# Minibinder variants against an MmcQ/YjbR family DNA-binding protein

Target, an MmcQ/YjbR family DNA-binding protein: MATFEDVERLVGQLPETEETTRHGRRTWAVGGKGYAWERPFSKADLKRYGDETPPDGPILAITVEDLAEKEAVLAARADDGFFTIPHFNGYAAVLVELDKVPEEALREALLDGWLVHAPAEVAKAHLDGR

Starting binder: SEQERITAAVKQRKDELAAQLDKATTAEQVEQLRQQALELIQSAMAKPGNNEPLFEVIVKIIMLKRRMEYTIDALRRQ

Predicted starting complex, target first:
């Protein structure tokens, strides 16, 4: 179980992360490219749930490298709050229910999203220092 | 150049590991690939000099290793 306070702390450990606001939602970017952002359901998203009960807690979107990585993380972490929606079909990102995600899984996913966009020099310096 | 040869060799090894991952069917097979990916990362990181193209490949291997870790976890849940 995590919160946006945990997200703030974890992305704060990722060099050159900048927080900005895009479309009224908090966005964390590196190299000018967002790798994690608040993603509550739109009305259209909710409609697609029909009679099902949609997740009602805080939702974070995180970039993944490609659709193969997306498939792998969804297969491995479905019980840990990782999911997708039809609007995200064909899009290299996953959604995370923060109320369900273990902190280690969140840290892992945020690092990977950051690596997708981090300039090589920035990524090298961080990985060397670990 | 020597840096270009090193980068090409590491990239070729990465591509071979990715192809082997696509064929693997058991968690044990993927675990062996994960260890090989880790060894490749460590070996490539140990190369002297500033070789930015090599580091770009290293990042791709790190991400491939993560996919292996997810694949292991998914296979073990079955």
């Amino acid at each position: 179980m995590a919160t946006f306070e945990d997200v703030e702390r974890l992305v704060g450990q990722l060099p050159e992360t900048e927080e900005t606001t895009r479309h009224g939602r908090r966005t964390w970017a590196v190299g000018g490219k967002g790798y994690a952002w608040e993603r509550p359901f739109s009305k259209a998203d909710l409609k697609r749930y029909g009679d099902e009960t949609p997740p009602d807690g805080p939702i974070l979107a995180i970039t993944v490298e490609d659709l193969a990585e997306k498939e792998a993380v969804l297969a491995a972490r479905a019980d840990d709050g990782f999911f997708t929606i039809p609007h995200f079909n064909g899009y290299a990102a996953v959604l995370v229910e923060l109320d369900k995600v273990p902190e280690e899984a969140l840290r892992e996913a945020l690092l990977d999203g950051w690596l997708v966009h981090a300039p090589a020099e920035v990524a090298k310096a961080h990985l060397d220092g670990r | 150049s020597e840096q270009e040869r090193i980068t090409a060799a590491v990239k070729q090894r990465k591509d071979e590991l990715a192809a082997q991952l696509d064929k693997a069917t058991t968690a044990e097979q993927v675990e062996q690939l994960r260890q090989q990916a880790l060894e490749l990362i460590q070996s490539a990181m140990a190369k002297p000099g500033n070789n930015e193209p090599l580091f770009e490949v290293i990042v791709k291997i790190i991400m491939l290793k993560r996919r292996m870790e997810y694949t292991i976890d998914a296979l073990r849940r079955q």

All structures and binding outcomes here were computed, and none has been tested experimentally.

## The target's C-terminal helix

The first variant changed the binder's M to H at position 45 and E to L at position 52. M45 had grazed target D128, and E52 target A120 and E121. The bottom line was improved predicted binding. H45 hydrogen-bonded to D128 and L52 packed against A120 and E121, although binder M63 lost target V116. Either replacement may have helped, and this variant became the parent sequence.

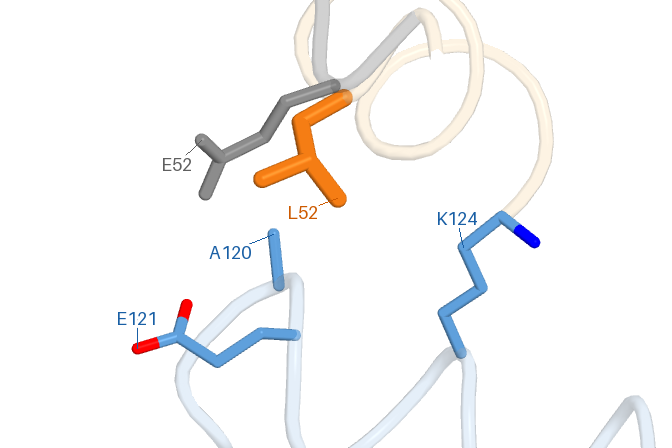
E to L at position 52 (old side chain gray, new orange), with target A120, E121 and K124 in blue. Here and below, any dashes link polar atoms that lie close in one sampled model; a bond that most other predictions lack is treated as absent in the text.

Next came L to P at position 52 and F to W at position 55. L52 had covered target A120 and E121, and F55 target A123, K124 and L127. Afterward, modeled affinity was about level with the parent sequence, which was kept. W55 met E121 and K124, perhaps offsetting proline's reduced contact.

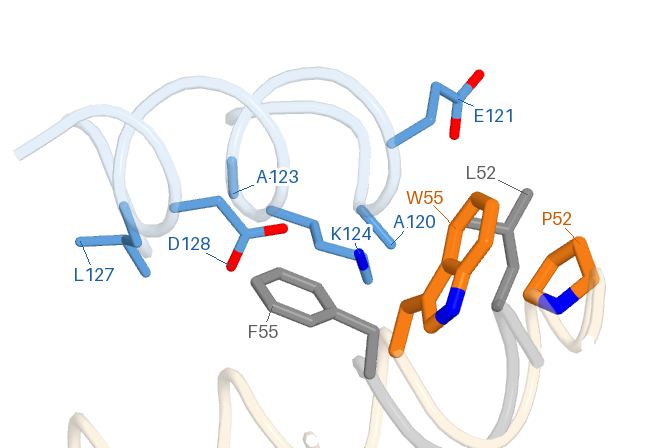
L to P at position 52 and F to W at position 55, near target A120, E121 and K124.

## Along the binder's third helix

R to Q at position 66 accompanied R to V at position 77. These arginines had formed salt bridges, the first with target E108 and D112, the second with target D79. With both replacements installed, the binder was predicted to be inferior. Q66 only hydrogen-bonded to D112 and V77 found no lasting partner, suggesting a cost from lost charge pairing.

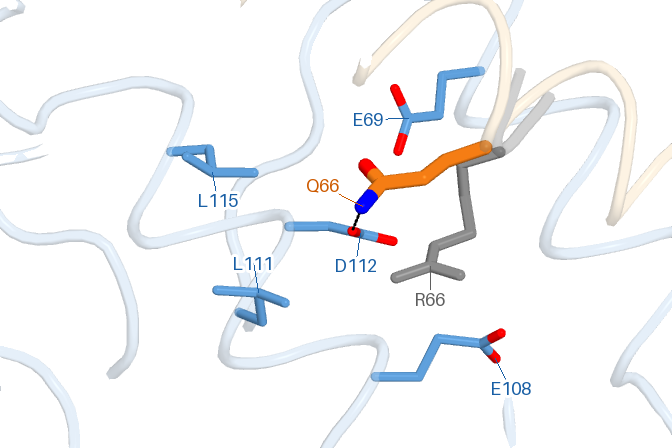
R to Q at position 66, near target E108 and D112.

Y to F at position 70 was paired with T to F at position 71. Y70 had rested against target E69, A72, V73, A76 and R77 and hydrogen-bonded to E108, while T71 had skimmed A72. The computed verdict was a severely impaired binder. No reliable binding arrangement emerged, so contacts could not distinguish the missing hydroxyl from the added bulk.

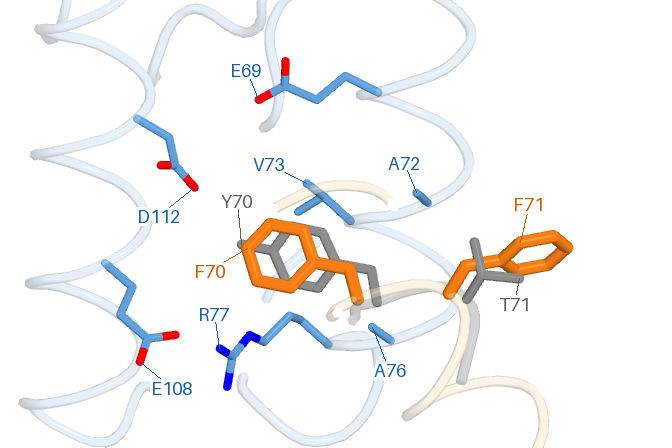
Y to F at position 70 and T to F at position 71, near target A72, V73 and E108.

V to Y at position 59 and A to M at position 74 enlarged residues that had touched target L115 and target A75 and A76, respectively. Through these replacements, predicted affinity fell steeply. The binder's placement became uncertain, leaving crowding as only a possible cause.

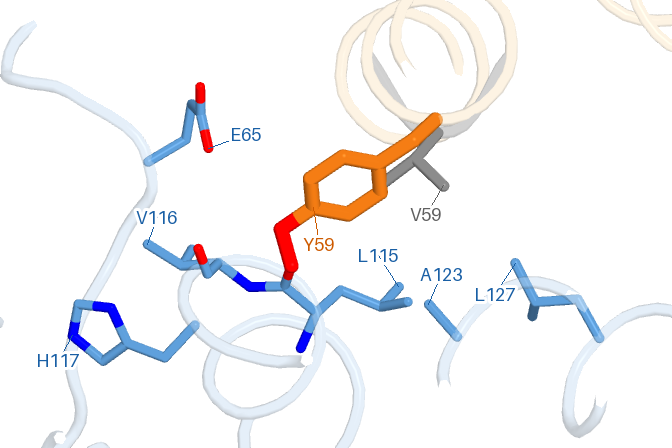
V to Y at position 59, near target L115, V116 and L127.

K to Q at position 60 and Y to N at position 70 replaced the salt-bridge partner of target E65 and the ring beside target V73. Relative to the parent sequence, the modeled interaction was far weaker. Q60 made no stable contact and N70 reached only target A72 and A76. Both losses plausibly contributed.

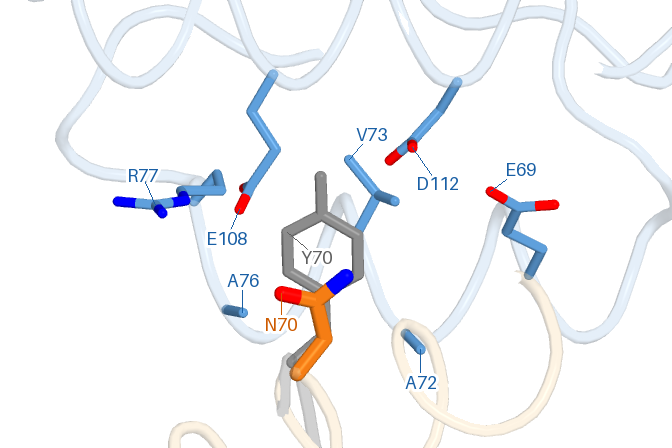
Y to N at position 70, near target A72, V73 and A76.

R to A at position 67 came with R to K at position 77. Binder R67 had lain against target A68 and E69, and binder R77 had paired with target D79. The net result was much poorer predicted binding. A67 merely brushed target A72, and binder Y70 lost target E108. K77 hydrogen-bonded to the target's A76 backbone but approached target R77, possibly adding repulsion to the lost packing.

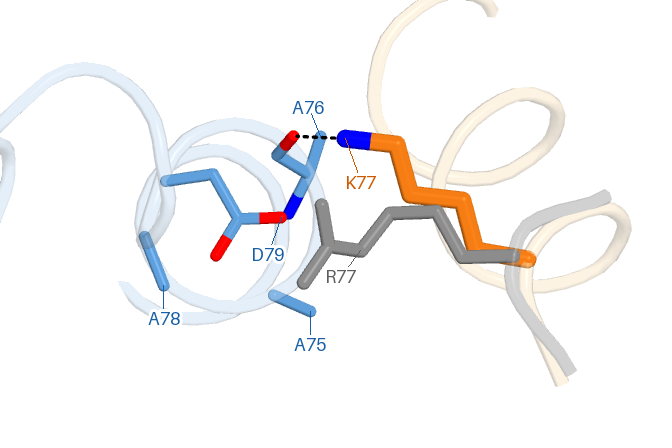
R to K at position 77, near target A76 and D79.

E to R at position 56 and R to L at position 66 altered a contact with target A120 and the salt bridges to target E108 and D112. Afterward, the binder showed a large loss in computed affinity. No dependable complex was obtained, though leucine would presumably suit those acidic residues poorly.

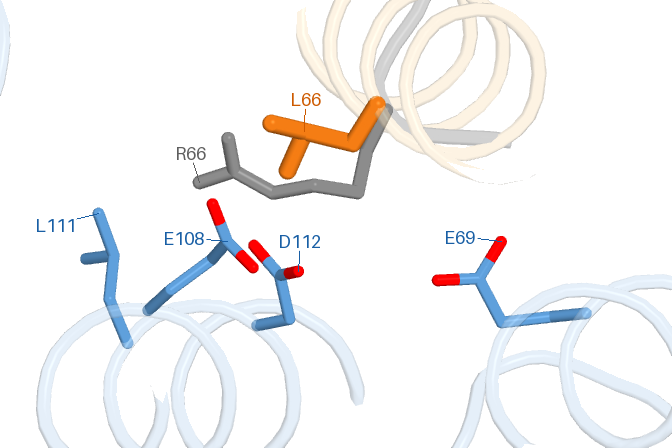
R to L at position 66, overlaid on the parent complex near target E108 and D112.

M to L at position 63 was combined with R to Q at position 77. The methionine had touched target E65, and the arginine target D79. With these installed, the binder was predicted to be superior and became the parent sequence. L63 packed against target E65, D112 and L115, while Q77 hydrogen-bonded to the target's A76 backbone. Branched leucine may have fitted more snugly, but neither replacement was tested alone.

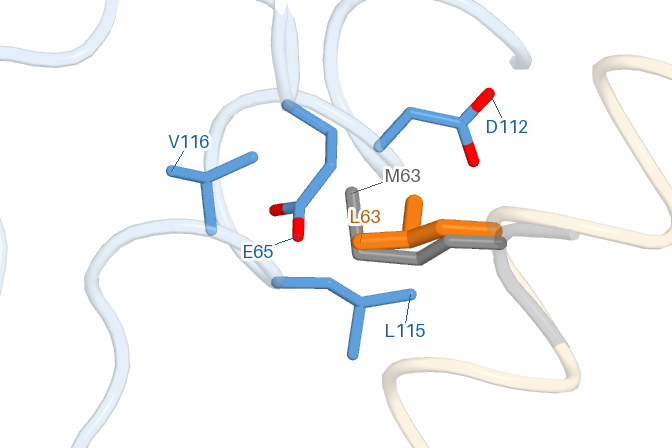
M to L at position 63, near target E65, D112 and L115.

## The aromatic contacts and their neighbors

F to L at position 55 and R to M at position 66 replaced the ring against target A123, K124 and L127 and the charge facing target E108 and D112. The predicted verdict was a greatly impaired binder. L55 retained only K124, M66 had no steady partner, and the binder shifted, losing its H45 and L52 contacts. The old pair may have held it in register.

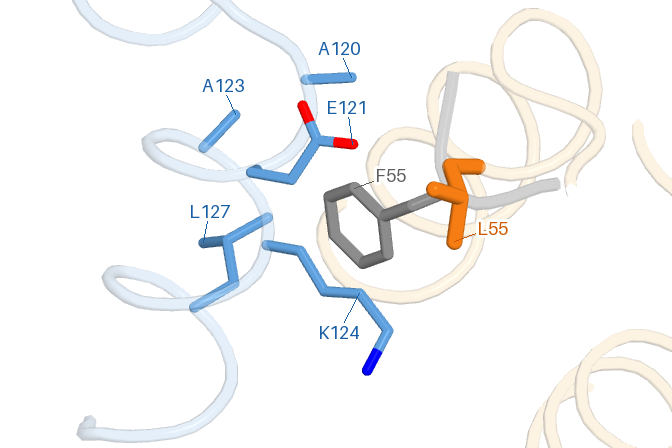
F to L at position 55, near target A123, K124 and L127.

L to M at position 63 accompanied Y to S at position 70. L63 had touched target E65, D112 and L115, and Y70 the target helix from E69 to R77. With this modification, expected affinity dropped sharply. The complex could not be modeled reliably, but serine was probably too small to substitute for the ring.

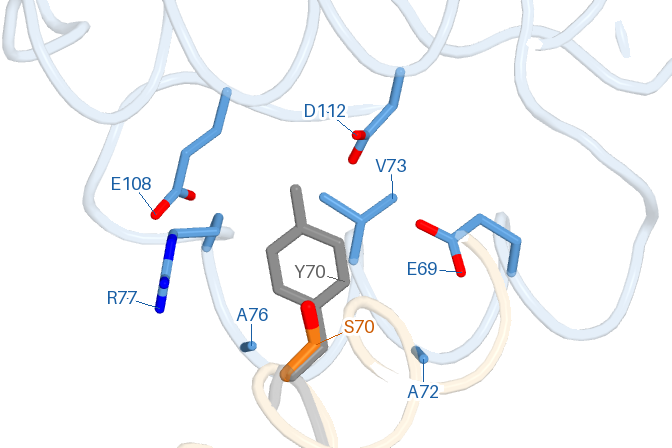
Y to S at position 70, overlaid on the parent complex near target A72, V73 and A76.

L to P at position 52 and F to W at position 55 were tried on the newer parent sequence, where the old residues covered the target from A120 to L127. The predicted interaction was neither clearly stronger nor weaker, and neither replacement was kept. P52 touched target E121, W55 target A120, E121 and K124, and binder I62 reached target L127, apparently an even trade.

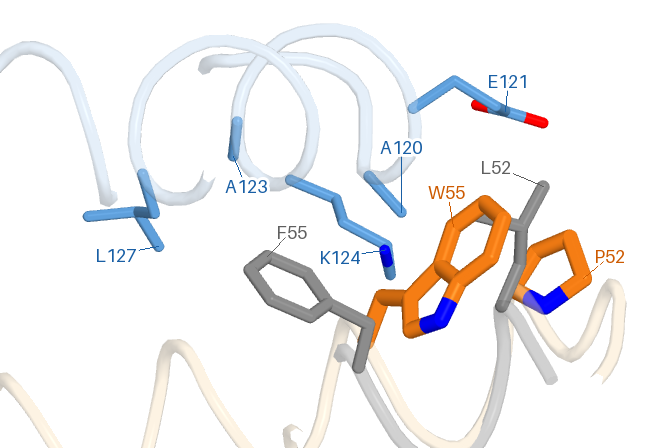
L to P at position 52 and F to W at position 55, near target E121, K124 and L127.

R to Y at position 66 and R to D at position 67 removed the arginines facing target E108 and D112 and target A68 and E69. The bottom line was far poorer predicted binding. No trustworthy arrangement emerged, though losing positive charge beside an acidic surface was a likely cause.

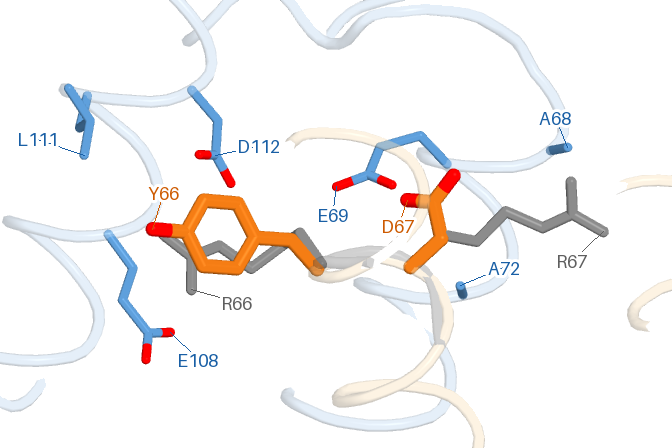
R to Y at position 66 and R to D at position 67, overlaid on the parent complex near target E69, E108 and D112.

Y to R at position 70 and D to Y at position 73 replaced the ring beside target V73 and the salt-bridge partner of target R77. Afterward, modeled affinity was below that of the parent sequence. R70 formed salt bridges with target E69, E108 and D112, and Y73 packed against target A76. However, binder A74 and Q77 lost A76, and binder E69 neared the like-charged target E108. Together with the missing D73 bridge, these changes may have outweighed the gains.

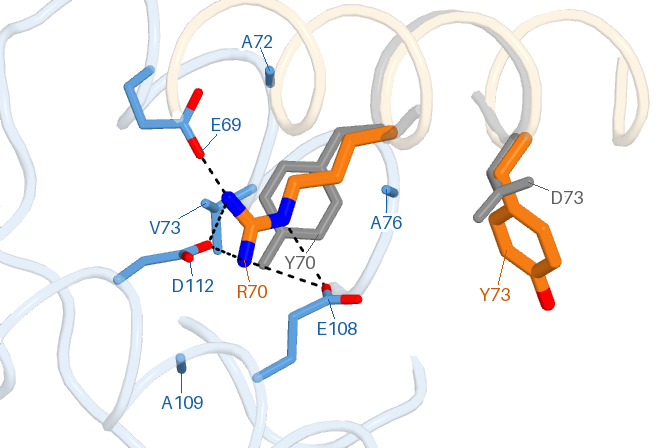
Y to R at position 70 and D to Y at position 73, near target E69, A76, E108 and D112.

## The edges and center of the binding face

Q to E at position 36 joined F to W at position 55. Q36 had no regular target contact, while F55 had met target A123, K124 and L127. With both installed, the binder was predicted to be about equivalent, and the parent sequence stayed. E36 remained unengaged and W55 covered target K124, L127 and D128, suggesting room for either aromatic ring.

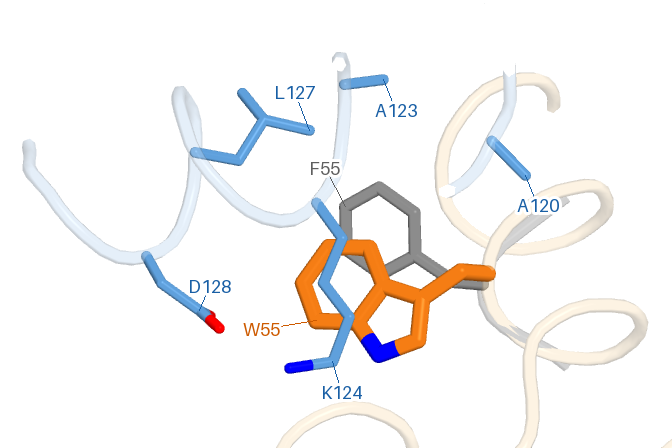
F to W at position 55, near target K124, L127 and D128.

I to L at position 62 came with A to Y at position 74. I62 had grazed target L115 and L127, and A74 had rested on target A75 and A76. The computed verdict was a comparable binder, which was not carried forward. L62 skimmed L127 and Y74 kept alanine's partners, so the extra bulk apparently added little.

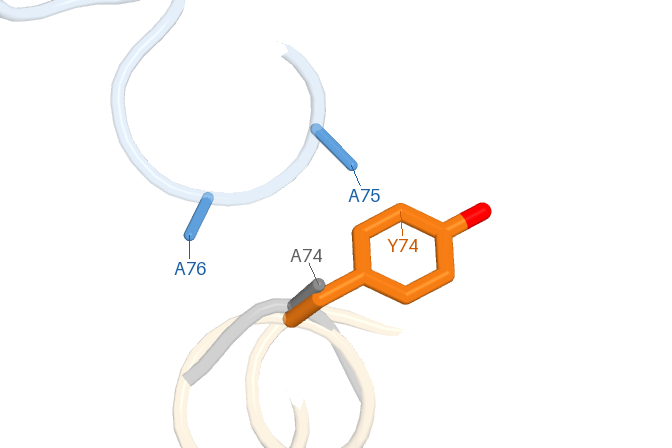
A to Y at position 74, near target A75 and A76.

V to A at position 59 and R to V at position 67 shortened the side chains against target L115 and target A68 and E69. Through these replacements, predicted affinity fell greatly. A59 scarcely reached L115, V67 kept only E69, and binder D73 and Q77 lost their polar contacts. Thinner packing may have loosened the helix farther along.

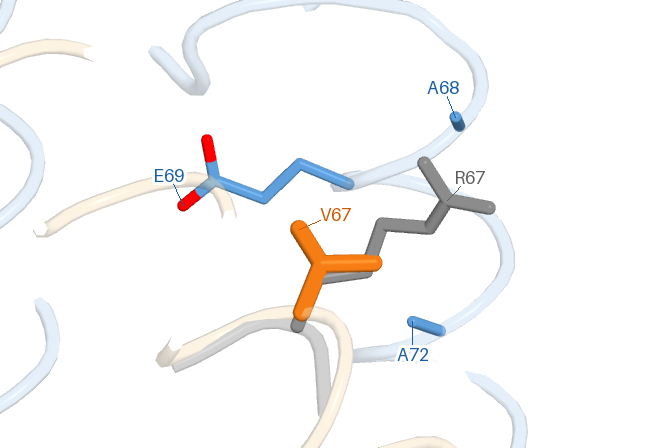
R to V at position 67, near target A68, E69 and A72.

R to E at position 67 and D to Y at position 73 changed the residues against target A68 and E69 and target R77. Relative to the parent sequence, the modeled interaction was far weaker. No reliable complex was available to explain it, although repulsion from target E69 and a lost salt bridge were plausible.

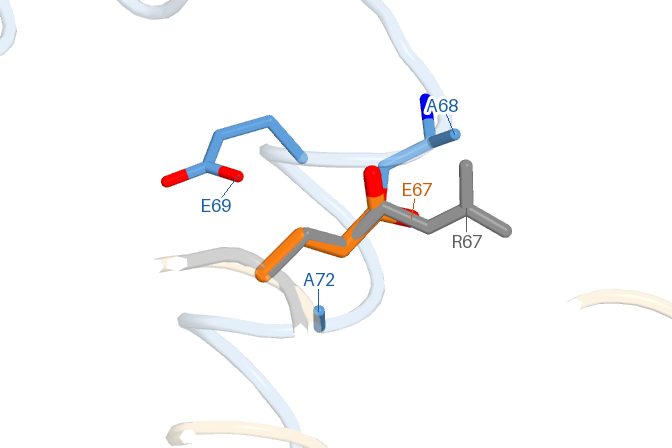
R to E at position 67, overlaid on the parent complex near target A68 and E69.

## The whole interface

The best design carried H45, L52, L63 and Q77 and was predicted to bind far better than the start.

Its sequence: SEQERITAAVKQRKDELAAQLDKATTAEQVEQLRQQALELIQSAHAKPGNNLPLFEVIVKIILLKRRMEYTIDALRQQ

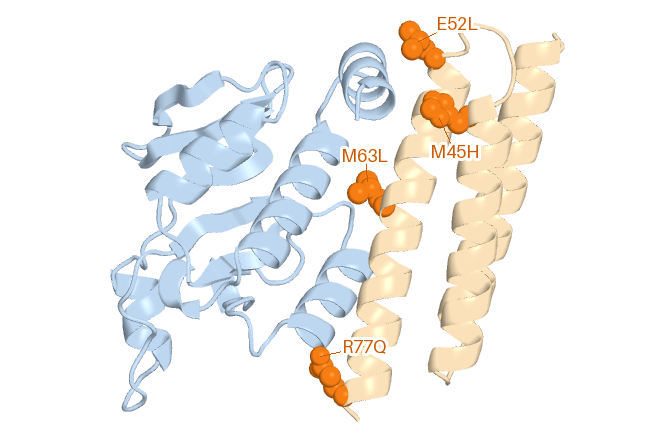
The final complex, with the target pale blue, the binder pale orange and side chains differing from the start as orange spheres.

The predictions favored an interface carried by the binder's third helix, though paired replacements left individual contributions uncertain. At its center, they favored R66 against target E108 and D112, R67 along target A68 and E69, and Y70 spread across the target helix around V73. Every variant replacing one of these three fared worse. Binder K60 and D73 supplied complementary charges for target E65 and R77.

Elsewhere, the models favored compact hydrophobic residues at positions 59 and 63 against target L115, and F or W at position 55. At the edges, the preferred design had leucine at 52 and hydrogen-bonding side chains at 45 and 77. The predictions argued against shrinking the central side chains, removing their positive charge, or placing an acidic residue at position 67.